# Designing a minibinder against MazF

The target is the mRNA interferase MazF from Halobacteria, a member of a family of toxins that cut RNA. The binding site is a patch of strands bordered by loops, offering both hydrophobic side chains and exposed backbone groups.

Target sequence: MQVRRGDIVIVDLSPTKGSEQQGTNRPCVVIQNDVGNRNSPTTIIAPFTKQYNPDNTYPFEVEVLASNTSLNQDSVADLSQIRVVDINKGVKTNIGSVPSARMAKIDTAIKTSLGL

Starting binder, 64 residues: DEEKVLILLDVFLFYLDEDDEDYKILKRLLEEYKNGNKGAIKKIARFMAEKNPNYKKYLGEEVQ

A model of the two together, with the target as the first chain:
């Protein structure tokens, strides 16, 4: 499977990679650059959570609206919870992409999360 | 395929509260599937596609 930066992917976040456990698949955004995505067995993702407080998001959180994506509801990309995952073992399917305007905010949130 | 439906079901349920009627319906269908009713997988796929039309694209034949 090929992934691109900005893709919304479903990732198996279970402690045991390759597990077929029900209930551990989560939506995530791909944040690794596409040179890395093409040339490495791994990518880097940030998970989505439900949007609970649209008026009170942290600087490392980025709102992504359901109306512009395949997400079930308005969600928050949490750039404080970034993770390296194996592409072929960890990424289960691609369901769309984050709009470019939101990816620009994700870029800023990544810098904030990493102190850059 | 059945694996793809189950993967997408995890995400669908992740966004629902356990007391939501849709959650209860889908959990019941999932139990039917686990108990050997293979036809339940198509019911799950159709339910999700009705609630989120983008799922029609990703599920393809499972919703037909």
């Amino acid at each position: 499977m090929q992934v691109r930066r900005g893709d919304i992917v479903i990732v198996d976040l279970s402690p045991t990679k390759g597990s077929e456990q029900q209930g551990t698949n989560r939506p995530c955004v791909v944040i690794q650059n596409d040179v890395g995505n093409r040339n490495s067995p791994t990518t880097i993702i940030a998970p989505f959570t439900k949007q609970y407080n649209p008026d009170n998001t942290y600087p490392f959180e980025v709102e992504v609206l359901a109306s512009n994506t395949s997400l079930n509801q308005d969600s928050v990309a949490d750039l404080s919870q970034i993770r390296v995952v194996d592409i072929n073992k960890g990424v289960k399917t691609n369901i769309g992409s984050v709009p470019s305007a939101r990816m620009a905010k994700i870029d800023t949130a990544i810098k904030t999360s990493l102190g850059l | 395929d059945e694996e793809k439906v189950l993967i997408l079901l995890d995400v669908f349920l992740f966004y629902l509260d356990e007391d939501d009627e849709d959650y209860k319906i889908l959990k019941r269908l999932l139990e039917e599937y686990k108990n050997g009713n293979k036809g339940a997988i198509k019911k799950i796929a159709r339910f999700m596609a009705e609630k989120n039309p983008n799922y029609k694209k990703y599920l393809g034949e499972e919703v037909q």

The binder's first helix lies across target I10, N25 and P27, reaching the Q22–T24 loop as well as K50 and N72. Its fourth helix meets target T69, S70, N72 and I95.

All structures and outcomes here are computed rather than measured, with each effect judged by comparing predicted interfaces. Every candidate is made from the best design so far, called the reference, and compared with it.

## The first helix and its surroundings

What does K to L at position 34 do, given that this lysine in the binder's second helix has no lasting contact with the target? The mutation is predicted to be tolerated, without a gain, so the starting design remains the reference. Leucine also stays clear of MazF, which probably explains the indifference.

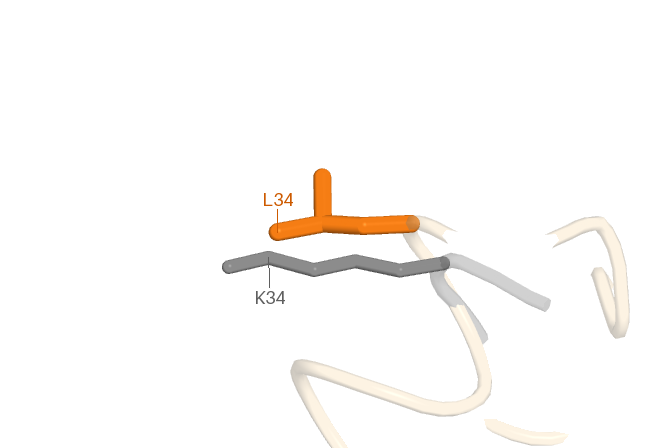
K to L at position 34, with the old side chain gray and the new one orange; target residues, blue in close-ups, are too distant to appear here. Dashes in these pictures mark polar contacts in a single prediction; the text counts only contacts that most of the models share.

How does Y to K at position 15 fare? This first-helix tyrosine rests against target P27, K50, N72 and Q73 and hydrogen-bonds to S75. The candidate is a far poorer predicted binder and cannot be placed reliably on the target. A flexible, charged chain probably cannot replace the broad ring and its hydroxyl.

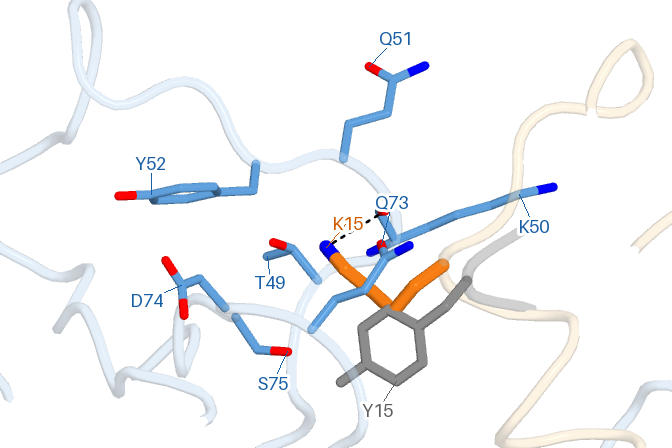
Y to K at position 15, with target K50, Q73 and S75.

Does D to E at position 17 matter, where a binder loop forms a salt bridge with target K50? Computed binding stays about level, and the mutation is not kept. Glutamate preserves the charge and the bridge, and adds a hydrogen bond to target Y52 with no evident benefit.

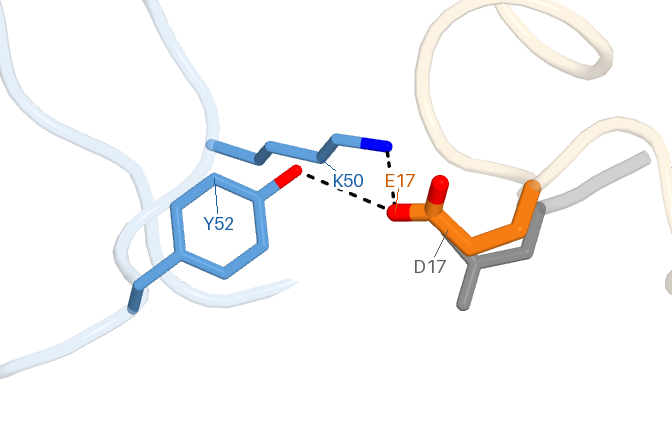
D to E at position 17, beside target K50 and Y52.

What follows from F to I at position 14 together with Y to L at position 15? Binder F14 lies against target R26 and P27 and makes a backbone hydrogen bond to K50, while its neighbor spans target P27, K50, N72, Q73 and S75. The pair underperforms severely in silico, leaving no dependable binding geometry. Hydrophobicity alone seems insufficient, although the two effects cannot be separated.

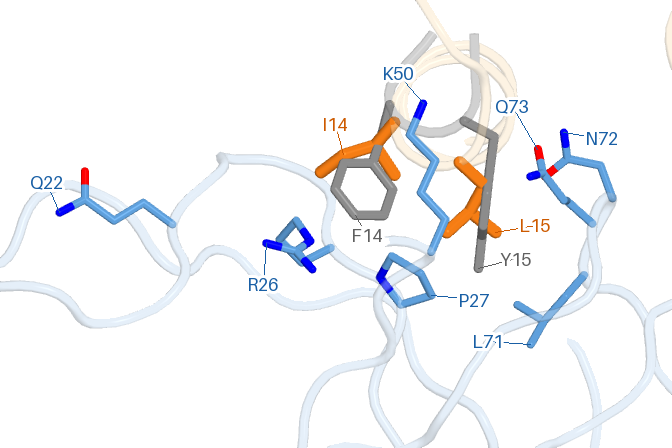
F to I at position 14 and Y to L at position 15, among target R26, P27, K50 and N72.

What about D to Q at position 10 with L to Y at position 16? In the first helix, D10 hydrogen-bonds to target N25 and the G23 backbone; the loop leucine only grazes target K50. Computed binding drops steeply, and the binder's placement becomes uncertain. Disturbing the aspartate's bonds is a plausible cause, but this candidate isolates neither mutation.

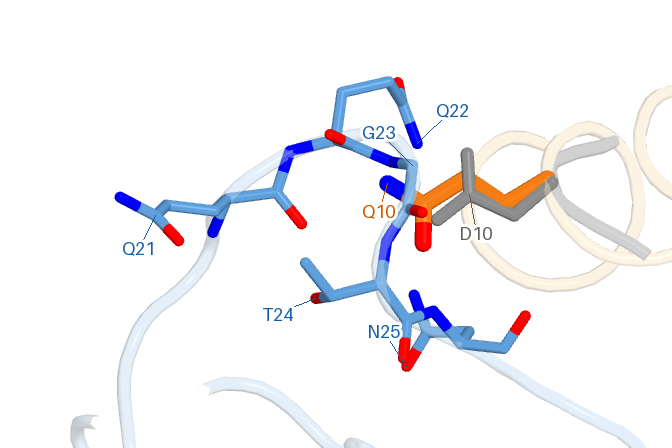
D to Q at position 10, overlaid on the reference pose near target Q22, G23 and N25.

## Over the target's strands

How does the interface respond to L to V at position 8, a first-helix residue that just brushes target T93 and I95? The candidate is inferior by the score. Valine makes only glancing contact with target I10. It may be too short for this hydrophobic patch, and its branching near the backbone suits helices less well.

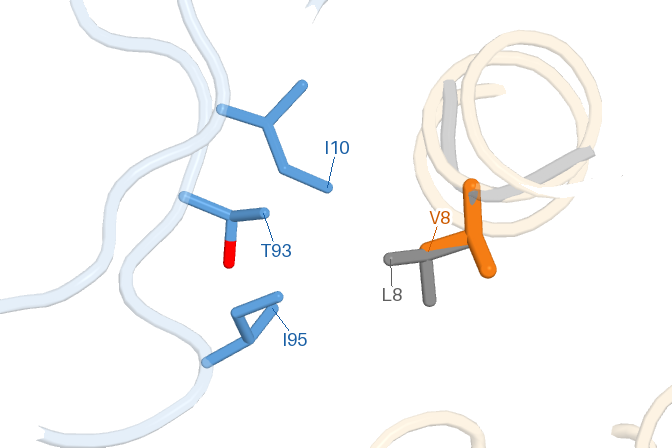
L to V at position 8, facing target I10, T93 and I95.

Next door, what does I to L at position 7 change, where isoleucine sits against target I10, N25 and K92? The mutation is predicted to be damaging. Leucine keeps those partners and adds T93, but binder F14 and Y15 both lose contact with target P27. Its different shape may nudge the helix out of position.

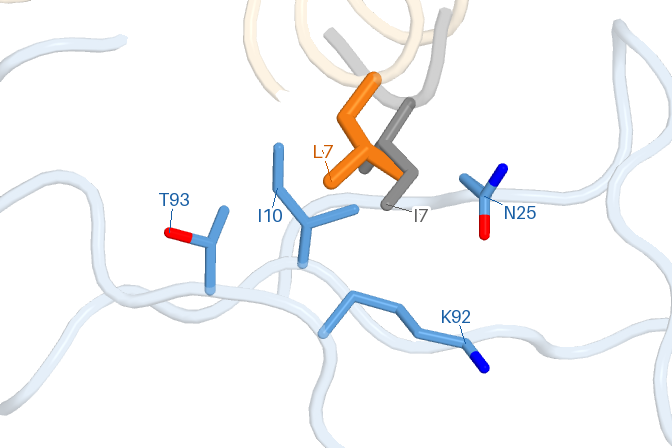
I to L at position 7, with target I10, N25, K92 and T93.

What happens with F to H at position 14, replacing the ring that covers target R26 and P27? Computed binding goes down. Histidine lies along R26 and hydrogen-bonds to it but no longer covers P27, and binder N54 loses its packing against target S70. The proline probably favors a larger, nonpolar ring.

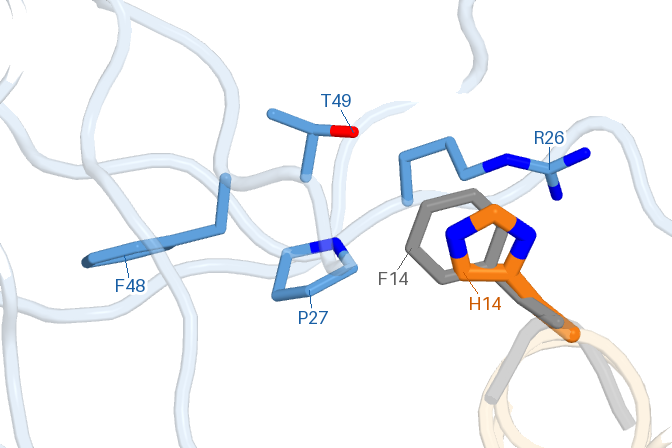
F to H at position 14, beside target R26 and P27.

How do I to M at position 7 and Y to D at position 55 work together? The isoleucine touches target I10, N25 and K92; the fourth-helix tyrosine leans on target N72 and hydrogen-bonds to it. This candidate underperforms in silico. Methionine additionally reaches target T93, aspartate hardly meets N72, and binder Y58 leaves target S70. Crowding at position 7, the missing ring at 55, or both could be responsible.

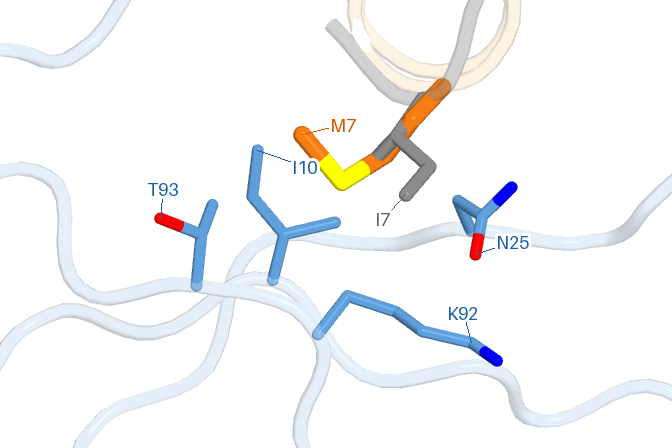
I to M at position 7, with target I10, N25, K92 and T93.

## Along the bordering loops

What comes of K to L at position 4 plus Y to V at position 15? The first-helix lysine only skims target T93, whereas the tyrosine engages target P27, K50, N72, Q73 and S75. The combination is predicted to be highly damaging, and no credible arrangement emerges. Losing the tyrosine is the likelier cause, given its earlier replacements, though position 4 is not tested alone.

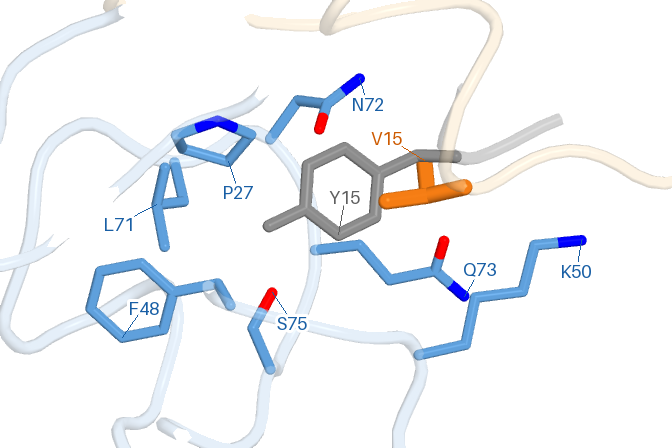
Y to V at position 15, among target P27, K50, N72 and S75.

How does D to P at position 10 affect the residue bonded to target G23 and N25? The result is a poorer predicted binder. Proline touches target Q22 and N25 without the aspartate's hydrogen bonds, and binder F14 loses its contacts with target P27 and K50. The missing bonds and proline's tendency to distort helices may both contribute.

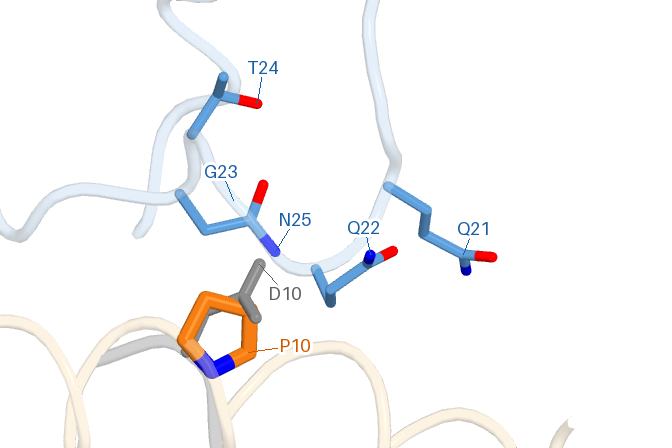
D to P at position 10, near target Q22, G23 and N25.

What if F to D at position 14 puts a negative charge where the ring meets target R26 and P27? The candidate is far inferior by the score, and its position on MazF is unresolved. Although aspartate could in principle pair with arginine, this spot appears to need a broad nonpolar face.

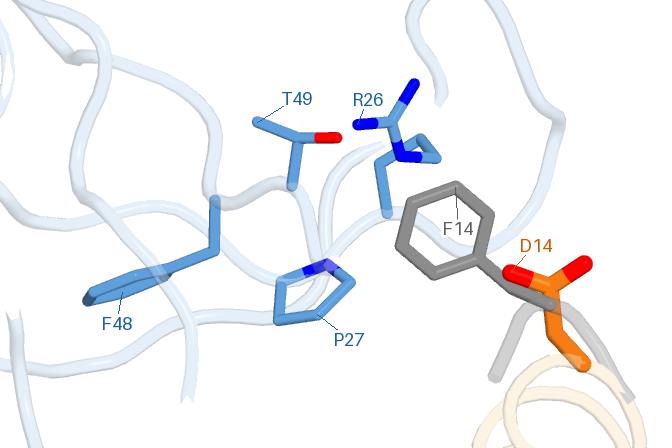
F to D at position 14, with target R26, P27, F48 and T49.

Taken alone, what does L to Y at position 16 do to the loop residue that grazes target K50? Computed binding falls. Tyrosine makes only marginal contact with target K50 and N72, while binder Y58 slips off target S70. The local contacts offer no clear explanation.

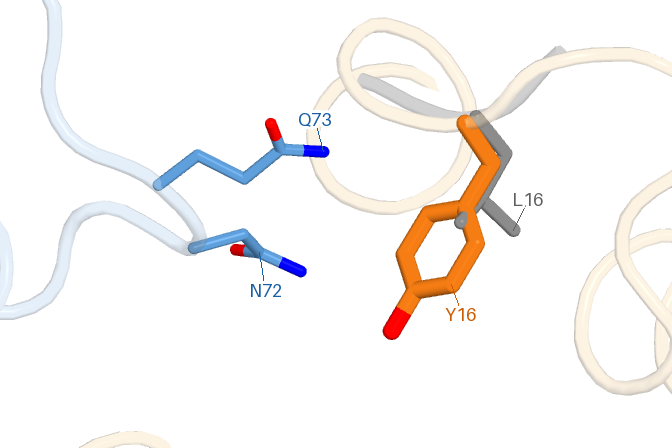
L to Y at position 16, near target N72 and Q73.

Does E to A at position 3 register, when this glutamate early in the first helix has no consistent target partner? The candidate matches the reference in silico, more or less, and is set aside. Alanine finds no partner either, so the side chain seems dispensable in this setting. The starting design is still the reference.

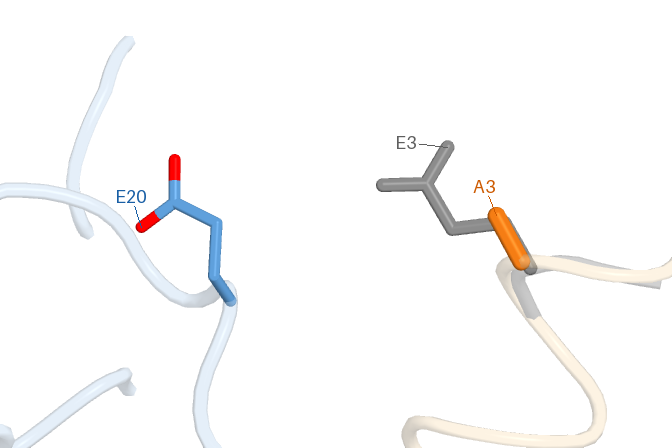
E to A at position 3, with target E20.

## Where the first and fourth helices meet the target

What is the effect of L to F at position 8 with Y to W at position 55? The leucine brushes target T93 and I95, and the tyrosine rests on and bonds to target N72. The candidate outperforms the reference in silico and takes its place. Phenylalanine settles against target I10, T93 and I95, while tryptophan stays on target N72 and hydrogen-bonds to the S70 backbone. Larger aromatic groups probably cover these surfaces more fully, but neither mutation can be credited alone.

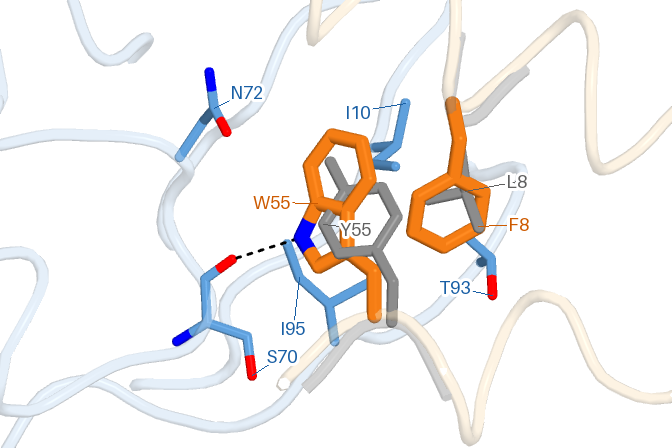
L to F at position 8 and Y to W at position 55, with target I10, S70, N72, T93 and I95.

With those in place, how does I to A at position 7 fare, shortening the side chain against target I10, N25 and K92? It gives a better predicted binder and is carried forward. Alanine retains N25 and K92 but gives up I10. Binder E3 gains a salt bridge with target K92, and binder Y58 reaches target N94 and the G96 backbone. A small residue may let the binder seat more comfortably, perhaps because its F8 now covers target I10.

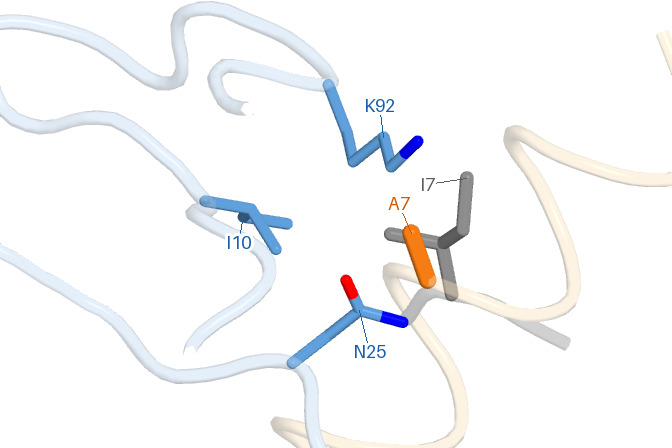
I to A at position 7, facing target I10, N25 and K92.

What does D to Q at position 10 do by itself? In this reference, the aspartate hydrogen-bonds to target Q22 and N25 and to the backbone of G23, T24 and N25. Computed binding goes down sharply, with no trustworthy pose, and the aspartate stays. A short, negatively charged side chain likely suits this loop. Since proline costs less in the starting design, glutamine's length may matter as well as its lack of charge.

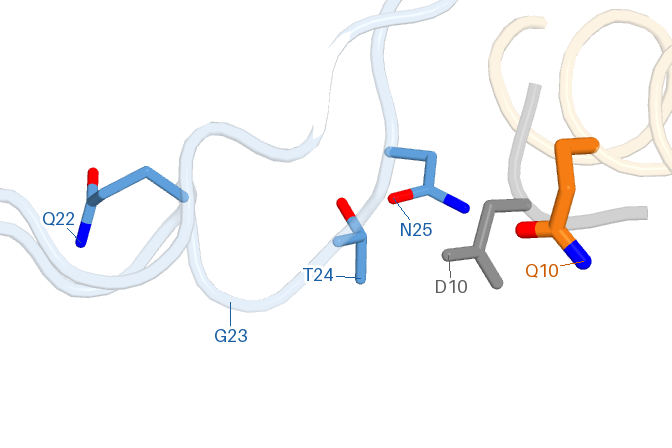
D to Q at position 10, beside target Q22, G23, T24 and N25.

How does N to K at position 54 turn out? This fourth-helix asparagine touches target S70 and hydrogen-bonds to the T69 backbone. The mutation is predicted to be advantageous and is kept. Lysine lies along target T69 and S70 and bonds to the backbone of A66, T69 and L71, while binder W55 gains packing against target S70. The long chain probably delivers its positive amine to a cluster of carbonyl oxygens.

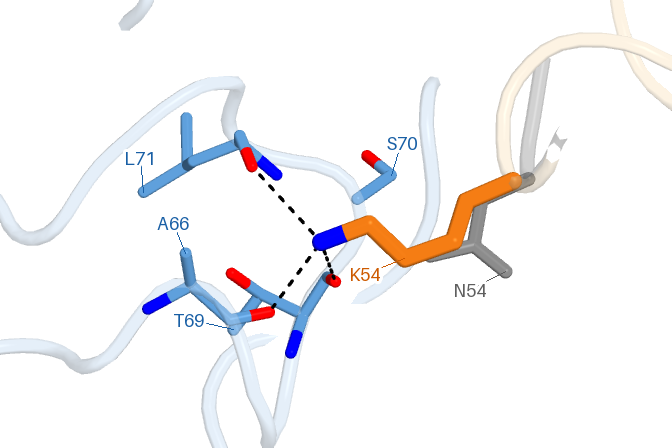
N to K at position 54, with target A66, T69, S70 and L71.

## The whole interface

The best design combines I to A at position 7, L to F at position 8, N to K at position 54 and Y to W at position 55. It is a far better predicted binder than the start, with a confidently modelled interface.

Final binder: DEEKVLAFLDVFLFYLDEDDEDYKILKRLLEEYKNGNKGAIKKIARFMAEKNPKWKKYLGEEVQ

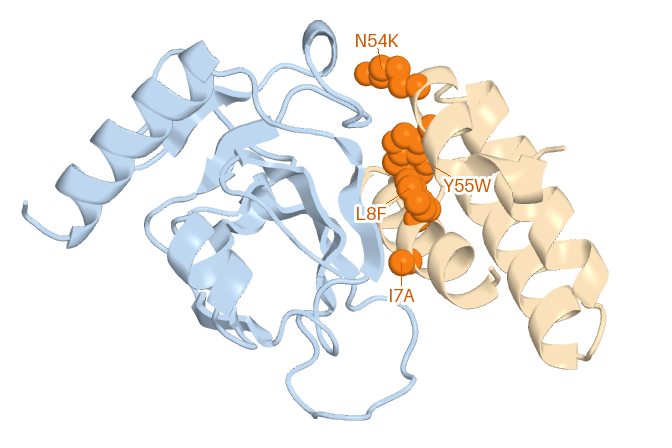
The final complex, with the target pale blue, the binder pale orange and side chains that differ from the start as orange spheres.

On the binder's first helix, the predictions favor aspartate at position 10 for the target's Q22–N25 segment, phenylalanine at 14 over target R26 and P27, and tyrosine at 15 reaching target S75. They also favor aromatic residues at 8 and 55, tested as a pair, for the target's I10 and I95 patch and its S70–N72 loop. In that setting, a small alanine suits position 7, and lysine at 54 suits the target's exposed backbone. Binder V11, N52 and Y58 also make contacts, but their alternatives are untested.

The same predictions argue against glutamine or proline at binder position 10, smaller or charged replacements for the rings at 14 and 15, leucine at 7, valine at 8 and tyrosine at 16. An added contact is no guarantee of better computed binding, so each mutation is best judged by how the rest of the interface responds.